Mutational analysis of a minibinder against an Acinetobacter monooxygenase

The target was an antibiotic biosynthesis monooxygenase from Acinetobacter, or possibly one domain of it. The site comprised a largely hydrophobic stretch of helix and nearby loops, bordered by charged residues.

Target sequence: MFIAIYRFKIHVGMEADFIRAWKVRTEGIYLLLGSLGSRLHKETKTDDYIGYAQWPTQEIWENTQFNLLNSDTYPDYKKAGEMMKKTIKHSETILELEVEADYLHKFPFAFI

Starting sequence of the 72-residue, three-helix binder: NNSLLSLIVEMMYIAEAYAQQGDEDAKEALEEAEKVRQKIIKSKDKEERMRLLQEMKRIFEDFLARLAERLQ

The two are predicted to dock like this:
Amino acid sequence: MFIAIYRFKIHVGMEADFIRAWKVRTEGIYLLLGSLGSRLHKETKTDDYIGYAQWPTQEIWENTQFNLLNSDTYPDYKKAGEMMKKTIKHSETILELEVEADYLHKFPFAFI
Amino acid sequence: NNSLLSLIVEMMYIAEAYAQQGDEDAKEALEEAEKVRQKIIKSKDKEERMRLLQEMKRIFEDFLARLAERLQ
Repeated sequence: MFIAIYRFKIHVGMEADFIRAWKVRTEGIYLLLGSLGSRLHKETKTDDYIGYAQWPTQEIWENTQFNLLNSDTYPDYKKAGEMMKKTIKHSETILELEVEADYLHKFPFAFI
Repeated sequence: NNSLLSLIVEMMYIAEAYAQQGDEDAKEALEEAEKVRQKIIKSKDKEERMRLLQEMKRIFEDFLARLAERLQ
């Protein structure tokens, strides 16, 4: 399993728009492009957001045609992509990882 | 509006919650939906992708209908 980690710097006052756009965009990436889902994090000691995305392999992630979600066939995904572009001041892929071992429990929020 | 795709994802979250509790109908729906999702990912035809999305919708609707019967 491959993991991509992104850093996002968001224009002041556009954070809620970015978070909503992320939710819509990640659904399309899962359904149409074959990701395994994502998690969006607020970094606790900065103003930055950290995106965590899971993919079956690095090759699948590298060769993904993200522009499929920018087509008029998927207007809500296209709008979300446009909104993400407007809200992002800077973005960077900061880590590209292969899962070496996985010790996460499957139900971390069942009792929280 | 994007009601088809959002509806599929909302139904999928419900099925995932039930599958985590051991619901076998939910597990079956998720397994069948994953086979369809793999076909969507590999498809190069817009109309085929739409047909496959409608199939995924039916899979989850059938699960939710069975669930509703069990809760009566």

All structures were computed, and every statement about binding rests on a prediction for the modelled interface, not on a measurement.

In the starting model, binder helix 1 placed L5 against target Y74 and Y77, V9 against E27 and L31, and M12 against Y30. From helix 2, R37 lay on target Y30 and L31 and hydrogen-bonded to the backbone of Y30 and S35, while I40 and I41 covered target L32 to G34. Helix 3 reached target T73 and Y74. Each mutant was made from, and compared with, the best design so far, called the working design. All mutations were in the binder.

The first mutant, V9L with R49A, was predicted to weaken binding. Leucine at position 9 in helix 1 met the same target residues as valine, E27 and L31. Alanine at position 49 in helix 3 gave up the arginine's hydrogen bond to target Y74. That loss may have been responsible, although the extra bulk of leucine could not be excluded.

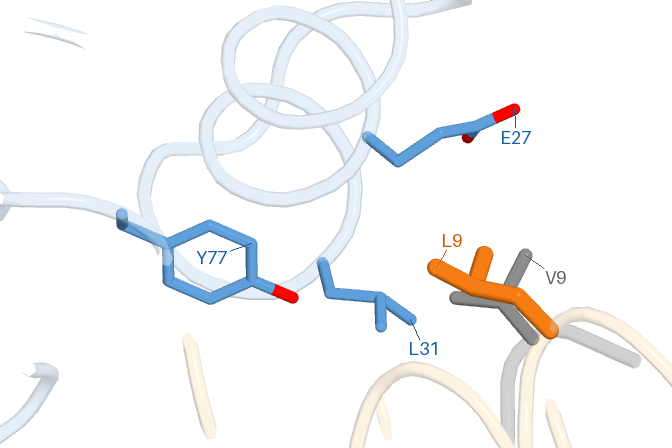
V9L beside target E27, L31 and Y77, with the old side chain in gray, the new one in orange and target residues in blue. Dashes in these pictures mark polar contacts in a single prediction; the discussion ignores those that don't recur across predictions.

With N1R and R37G, predicted binding was greatly reduced, and the binder could not be placed reliably. The terminal N1 had only grazed target D76, whereas R37 had both packed against the site and bonded to its backbone. Glycine can replace neither function and tends to destabilize helices, making R37G the likelier cause.

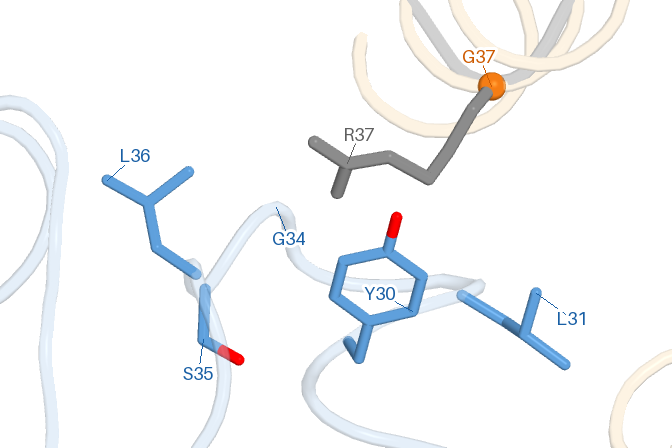
R37G overlaid on the working design's pose, with target Y30, L31 and S35.

S6T with I40T was predicted to be strongly beneficial. In helix 1, S6 had scarcely reached target E27, but threonine hydrogen-bonded to it and packed against it, consistent with a side chain that keeps the hydroxyl and adds a methyl group. In helix 2, T40 only brushed target L31 and L32, where isoleucine had rested on L32, and binder L5 left target Y77. The new E27 contact offered the simplest explanation, though neither mutation was tested alone. Both were carried forward.

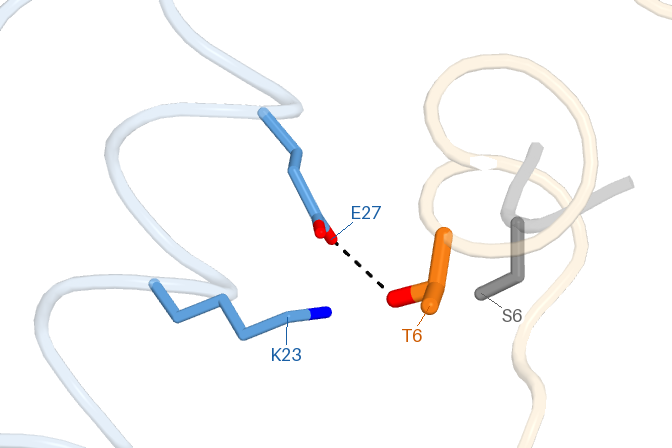
S6T with target K23 and E27.

Combining S3P and K46D was predicted to be deleterious. Proline in the N-terminal loop lay against target D76, as serine had. Aspartate in helix 3 kept the contact with target T73 and added a hydrogen bond to it, and binder R49 gained contact with target L68. These contacts did not explain the decline.

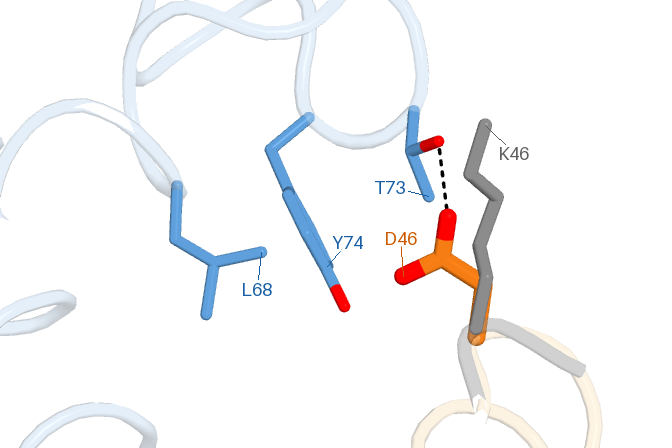
K46D near target L68, T73 and Y74.

The triple mutant S3P, V9M and Q20A was predicted to weaken binding substantially. In helix 1, M9 extended to target Y30, A20 settled against F107, and Y13 gained a hydrogen bond to E27. However, binder T6 lost both its bond and its packing with E27, and P3 made little contact with target D76. The longer methionine may have disturbed T6, one helical turn away.

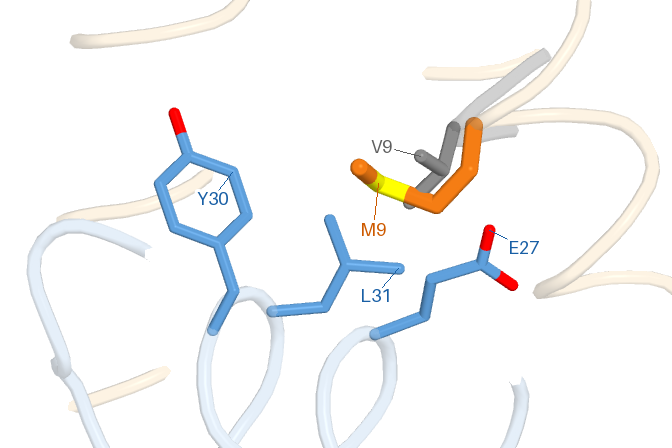
V9M against target E27, Y30 and L31.

S3R with R37W sharply reduced predicted binding and left no dependable pose. S3 had contacted target D76, and R37 had bonded to the backbone of target Y30 and S35. Tryptophan offers ample packing surface but lacks arginine's flexible reach and spread of hydrogen-bond donors, which may have mattered here. A contribution from S3R remained possible.

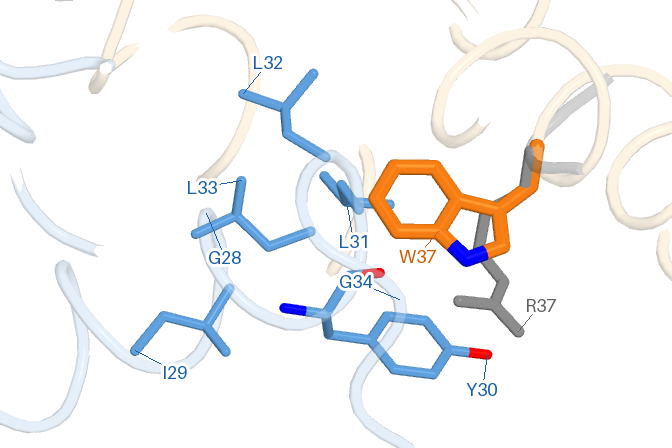
R37W superimposed on the working design's pose, with target residues G28 to G34.

L5F and L53F together were predicted to be strongly deleterious. L5 in helix 1 had contacted target L31 and L32, and phenylalanine added G28, Y74 and Y77. L53 in helix 3 had contacted target L32, and phenylalanine added L31 and Y74. The broader contact did not account for the result. One possibility was that two rigid rings crowded the same patch or strained the binder's own helix packing.

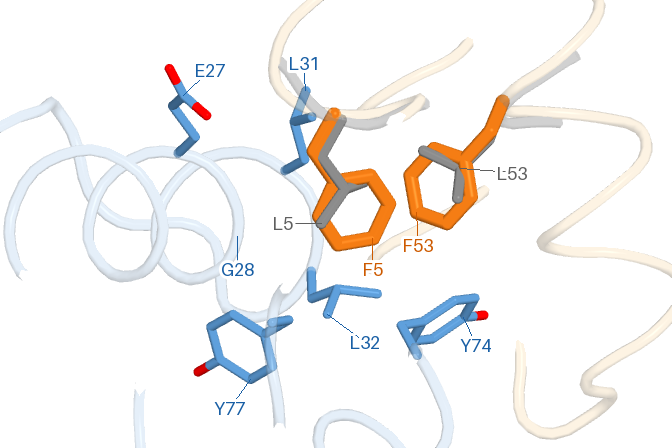
L5F and L53F among target G28, L31, L32, Y74 and Y77.

For A17E, K35A and K46D, predicted binding was improved. Positions 17 in helix 1 and 35 in helix 2 had no persistent target contact before or after. K46 had rested on target T73, whereas D46 also packed against Y74 and hydrogen-bonded to it, and binder M50 gained contact with both. The shorter aspartate may have let helix 3 settle onto this loop. Since K46D had also been part of an unfavorable pair with S3P, its effect could not be separated from those of its partners. This mutant became the working design.

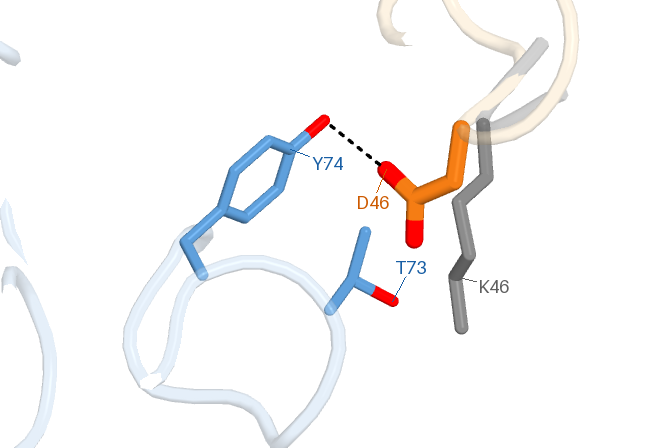
K46D with target T73 and Y74.

L5K with I41M was predicted to weaken binding greatly. Lysine left the hydrophobic target pair L31 and L32 and only skimmed D76, while M41 in helix 2 kept target G34 but lost L33. The binder shifted, bringing its L7 onto target K23, V24 and E27 and separating T6 from E27. The cost of burying a charge among leucines plausibly drove the rearrangement.

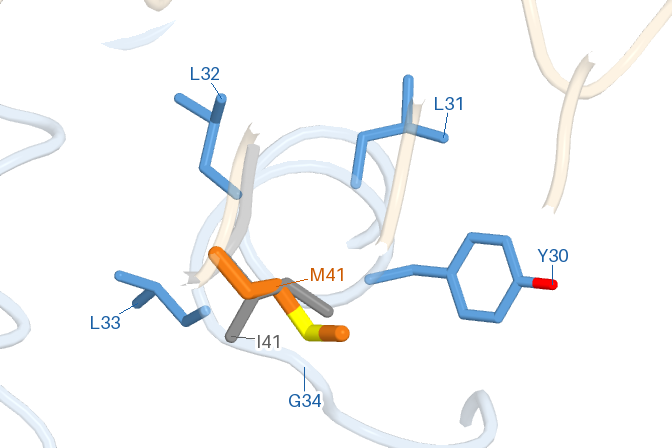
I41M alongside target residues Y30 to G34.

The T6K and R49Y mutant showed a large fall in predicted binding, and its position on the target was uncertain. T6 had hydrogen-bonded to target E27, while R49 had only lightly touched target L68, L69 and Y74. Lysine might seem a natural partner for glutamate, but it may have been too long for the space threonine occupied. The tyrosine could also have crowded the target loop.

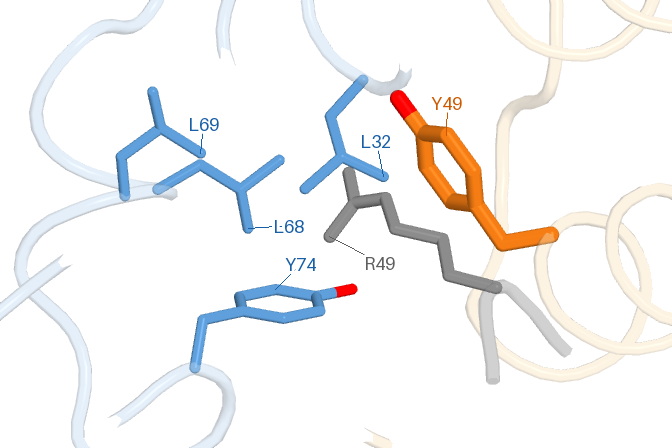
R49Y near target L32, L68, L69 and Y74.

N1S, V9M and D25E were jointly predicted to be deleterious. S1 made marginal contact with target D76, and position 25 in helix 2 stayed off the interface. M9 again reached target Y30, and binder T6 again lost its packing against E27, although its hydrogen bond survived. Binder Q20 also lost target F107, while L5 gained Y77 and R49 gained L68. The repeated effect on T6 suggested that compact valine suited position 9 better.

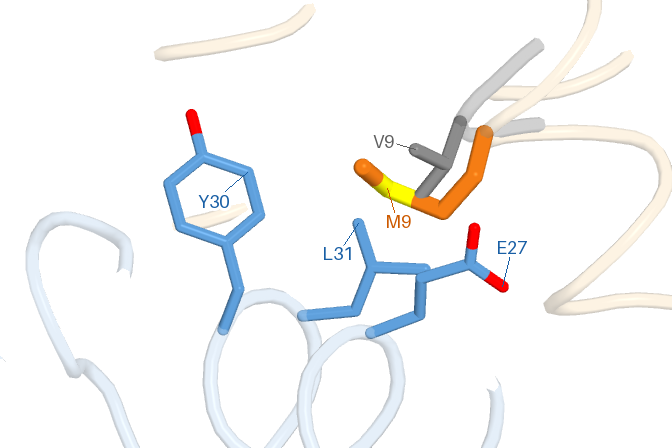
V9M with target E27, Y30 and L31.

With E10Q and D46Y, predicted binding was markedly reduced. E10 in helix 1 had formed a salt bridge with target K23 while lying near the like charge of E27, and neutral glutamine removed the attraction along with the repulsion. Y46 kept target T73 but lost Y74, which bonded to binder R49 instead. Binder T6 also separated from target E27, and L5 from L32. With losses on both sides of the interface, neither mutation could be singled out.

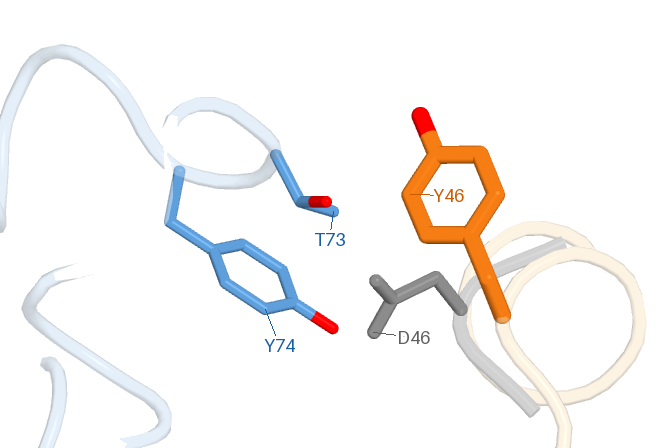
D46Y beside target T73 and Y74.

The combination of I8T, A19L and R37E was predicted to be highly deleterious, and no reliable complex emerged. In helix 1, I8 had lain against target L31, whereas A19 had no lasting contact. Threonine offered less hydrophobic surface, and glutamate at position 37 could not donate hydrogen bonds to backbone carbonyls as arginine can. Either change could have undermined the interface around L31.

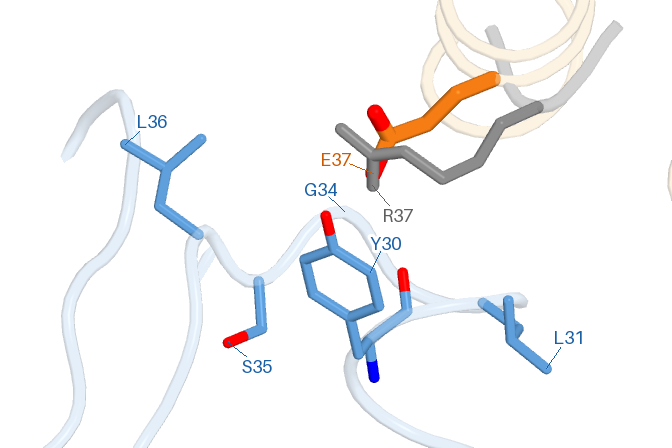
R37E placed on the working design's pose, near target Y30, L31 and S35.

I8W, V9Y and I41N were predicted to weaken binding severely, leaving the binding mode unresolved. Binder I8 and V9 had both contacted target L31, and I41 had covered L33 and G34. Two large aromatic residues may have overfilled the space around L31, while asparagine put a polar group at a hydrophobic contact.

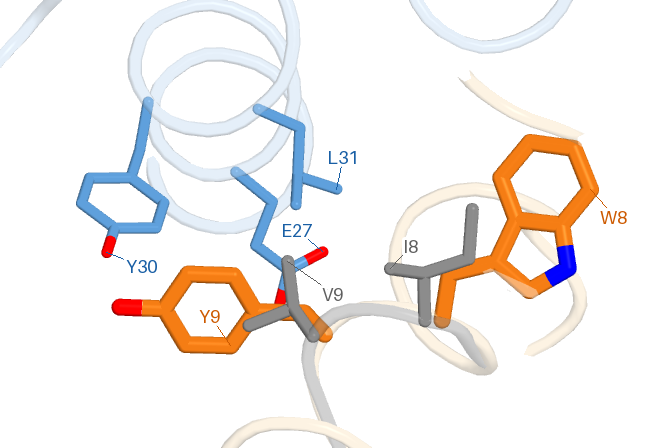
V9Y and I8W with target E27, Y30 and L31.

For T6N, R37M and D46N, predicted binding was much reduced, with no trustworthy placement of the binder. The original residues, one in each helix, had hydrogen-bonded to target E27, the backbone of Y30 and S35, and Y74, respectively. Methionine resembles the nonpolar stem of arginine but lacks its donor groups. The result was consistent with a need for those groups, although the two asparagines confounded that reading.

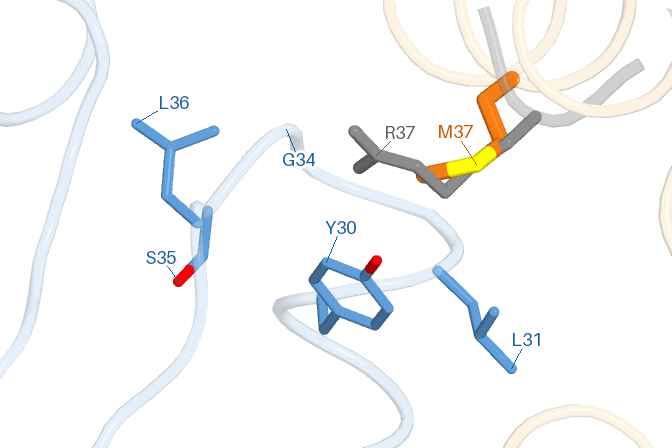
R37M mapped onto the working design's pose, with target Y30, L31 and S35.

V9K, E34Y and R37V were predicted to be strongly deleterious and gave no well-defined pose. Lysine introduced a charge where V9 had met target E27 and L31, and valine removed the reach and backbone bonding of R37. E34 in helix 2 had made only glancing contact with target Y30, so the other two mutations seemed the more probable causes.

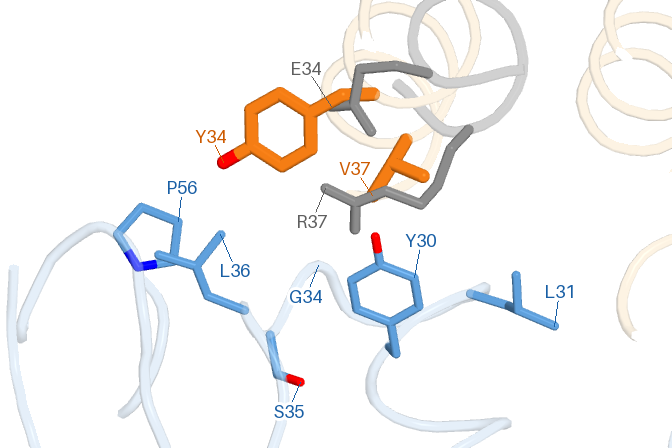
R37V and E34Y overlaid on the working design's pose, with target Y30, L31, S35 and P56.

N1R with M50S reduced predicted binding. Position 1 had no stable target contact as either residue. M50 in helix 3 had packed against target T73 and Y74, whereas the small, polar serine hardly reached T73. Binder L5 also lost target L32, although R49 gained a hydrogen bond to Y74. Loss of the methionine's packing was the most direct explanation.

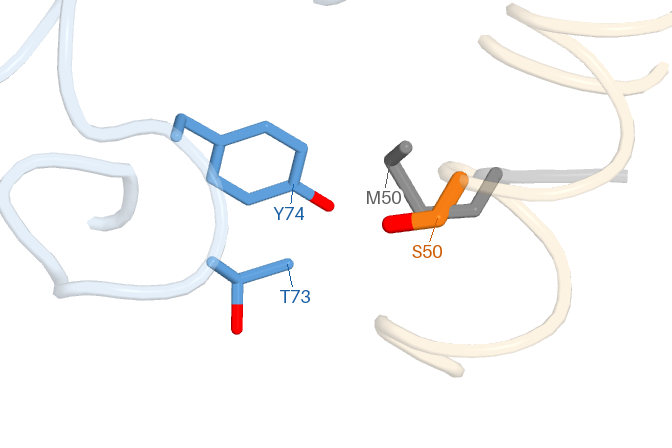
M50S next to target T73 and Y74.

The best design overall carried S6T and I40T together with A17E, K35A and K46D. Its predicted binding was greatly improved over the start, and its interface was modelled with confidence.

Final sequence: NNSLLTLIVEMMYIAEEYAQQGDEDAKEALEEAEAVRQKTIKSKDDEERMRLLQEMKRIFEDFLARLAERLQ

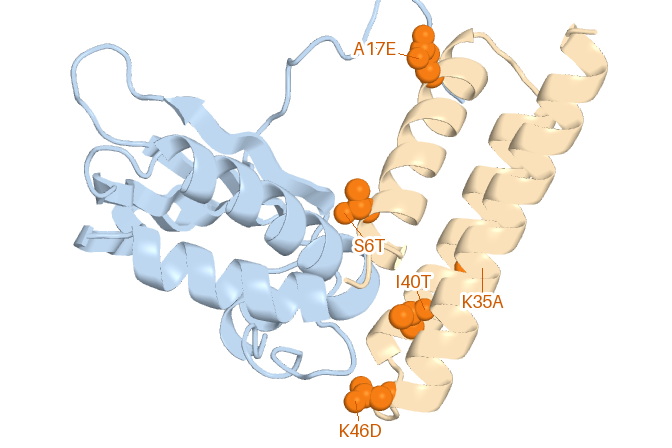
The final complex, with the target in pale blue, the binder in pale orange and side chains that differ from the start as orange spheres.

Taken together, the predictions favored aliphatic side chains around target Y30 to G34. Binder L5, I8, V9, L53 and M56 surrounded target L31, with L5 and L53 also covering L32, while M12 met Y30 and I41 met L33 and G34. The favored polar contacts were arginine at position 37 for the backbone of target Y30 and S35, threonine at position 6 for E27, and glutamate at position 10 for K23. Aspartate at position 46 and methionine at position 50 suited the target's T73 and Y74 loop, and Q20 rested on target F107.

The predictions disfavored replacing R37, as every mutant lacking it lost a reliable pose. They also disfavored mutants with aromatic residues at positions 5, 8, 9, 46 or 53, lysine at positions 5, 6 or 9, or a longer aliphatic chain at position 9. Because mutations were always made in groups, these preferences remained inferences. Overall, the models favored a compact hydrophobic fit that preserved the surrounding hydrogen bonds over larger side chains that touched more of the target.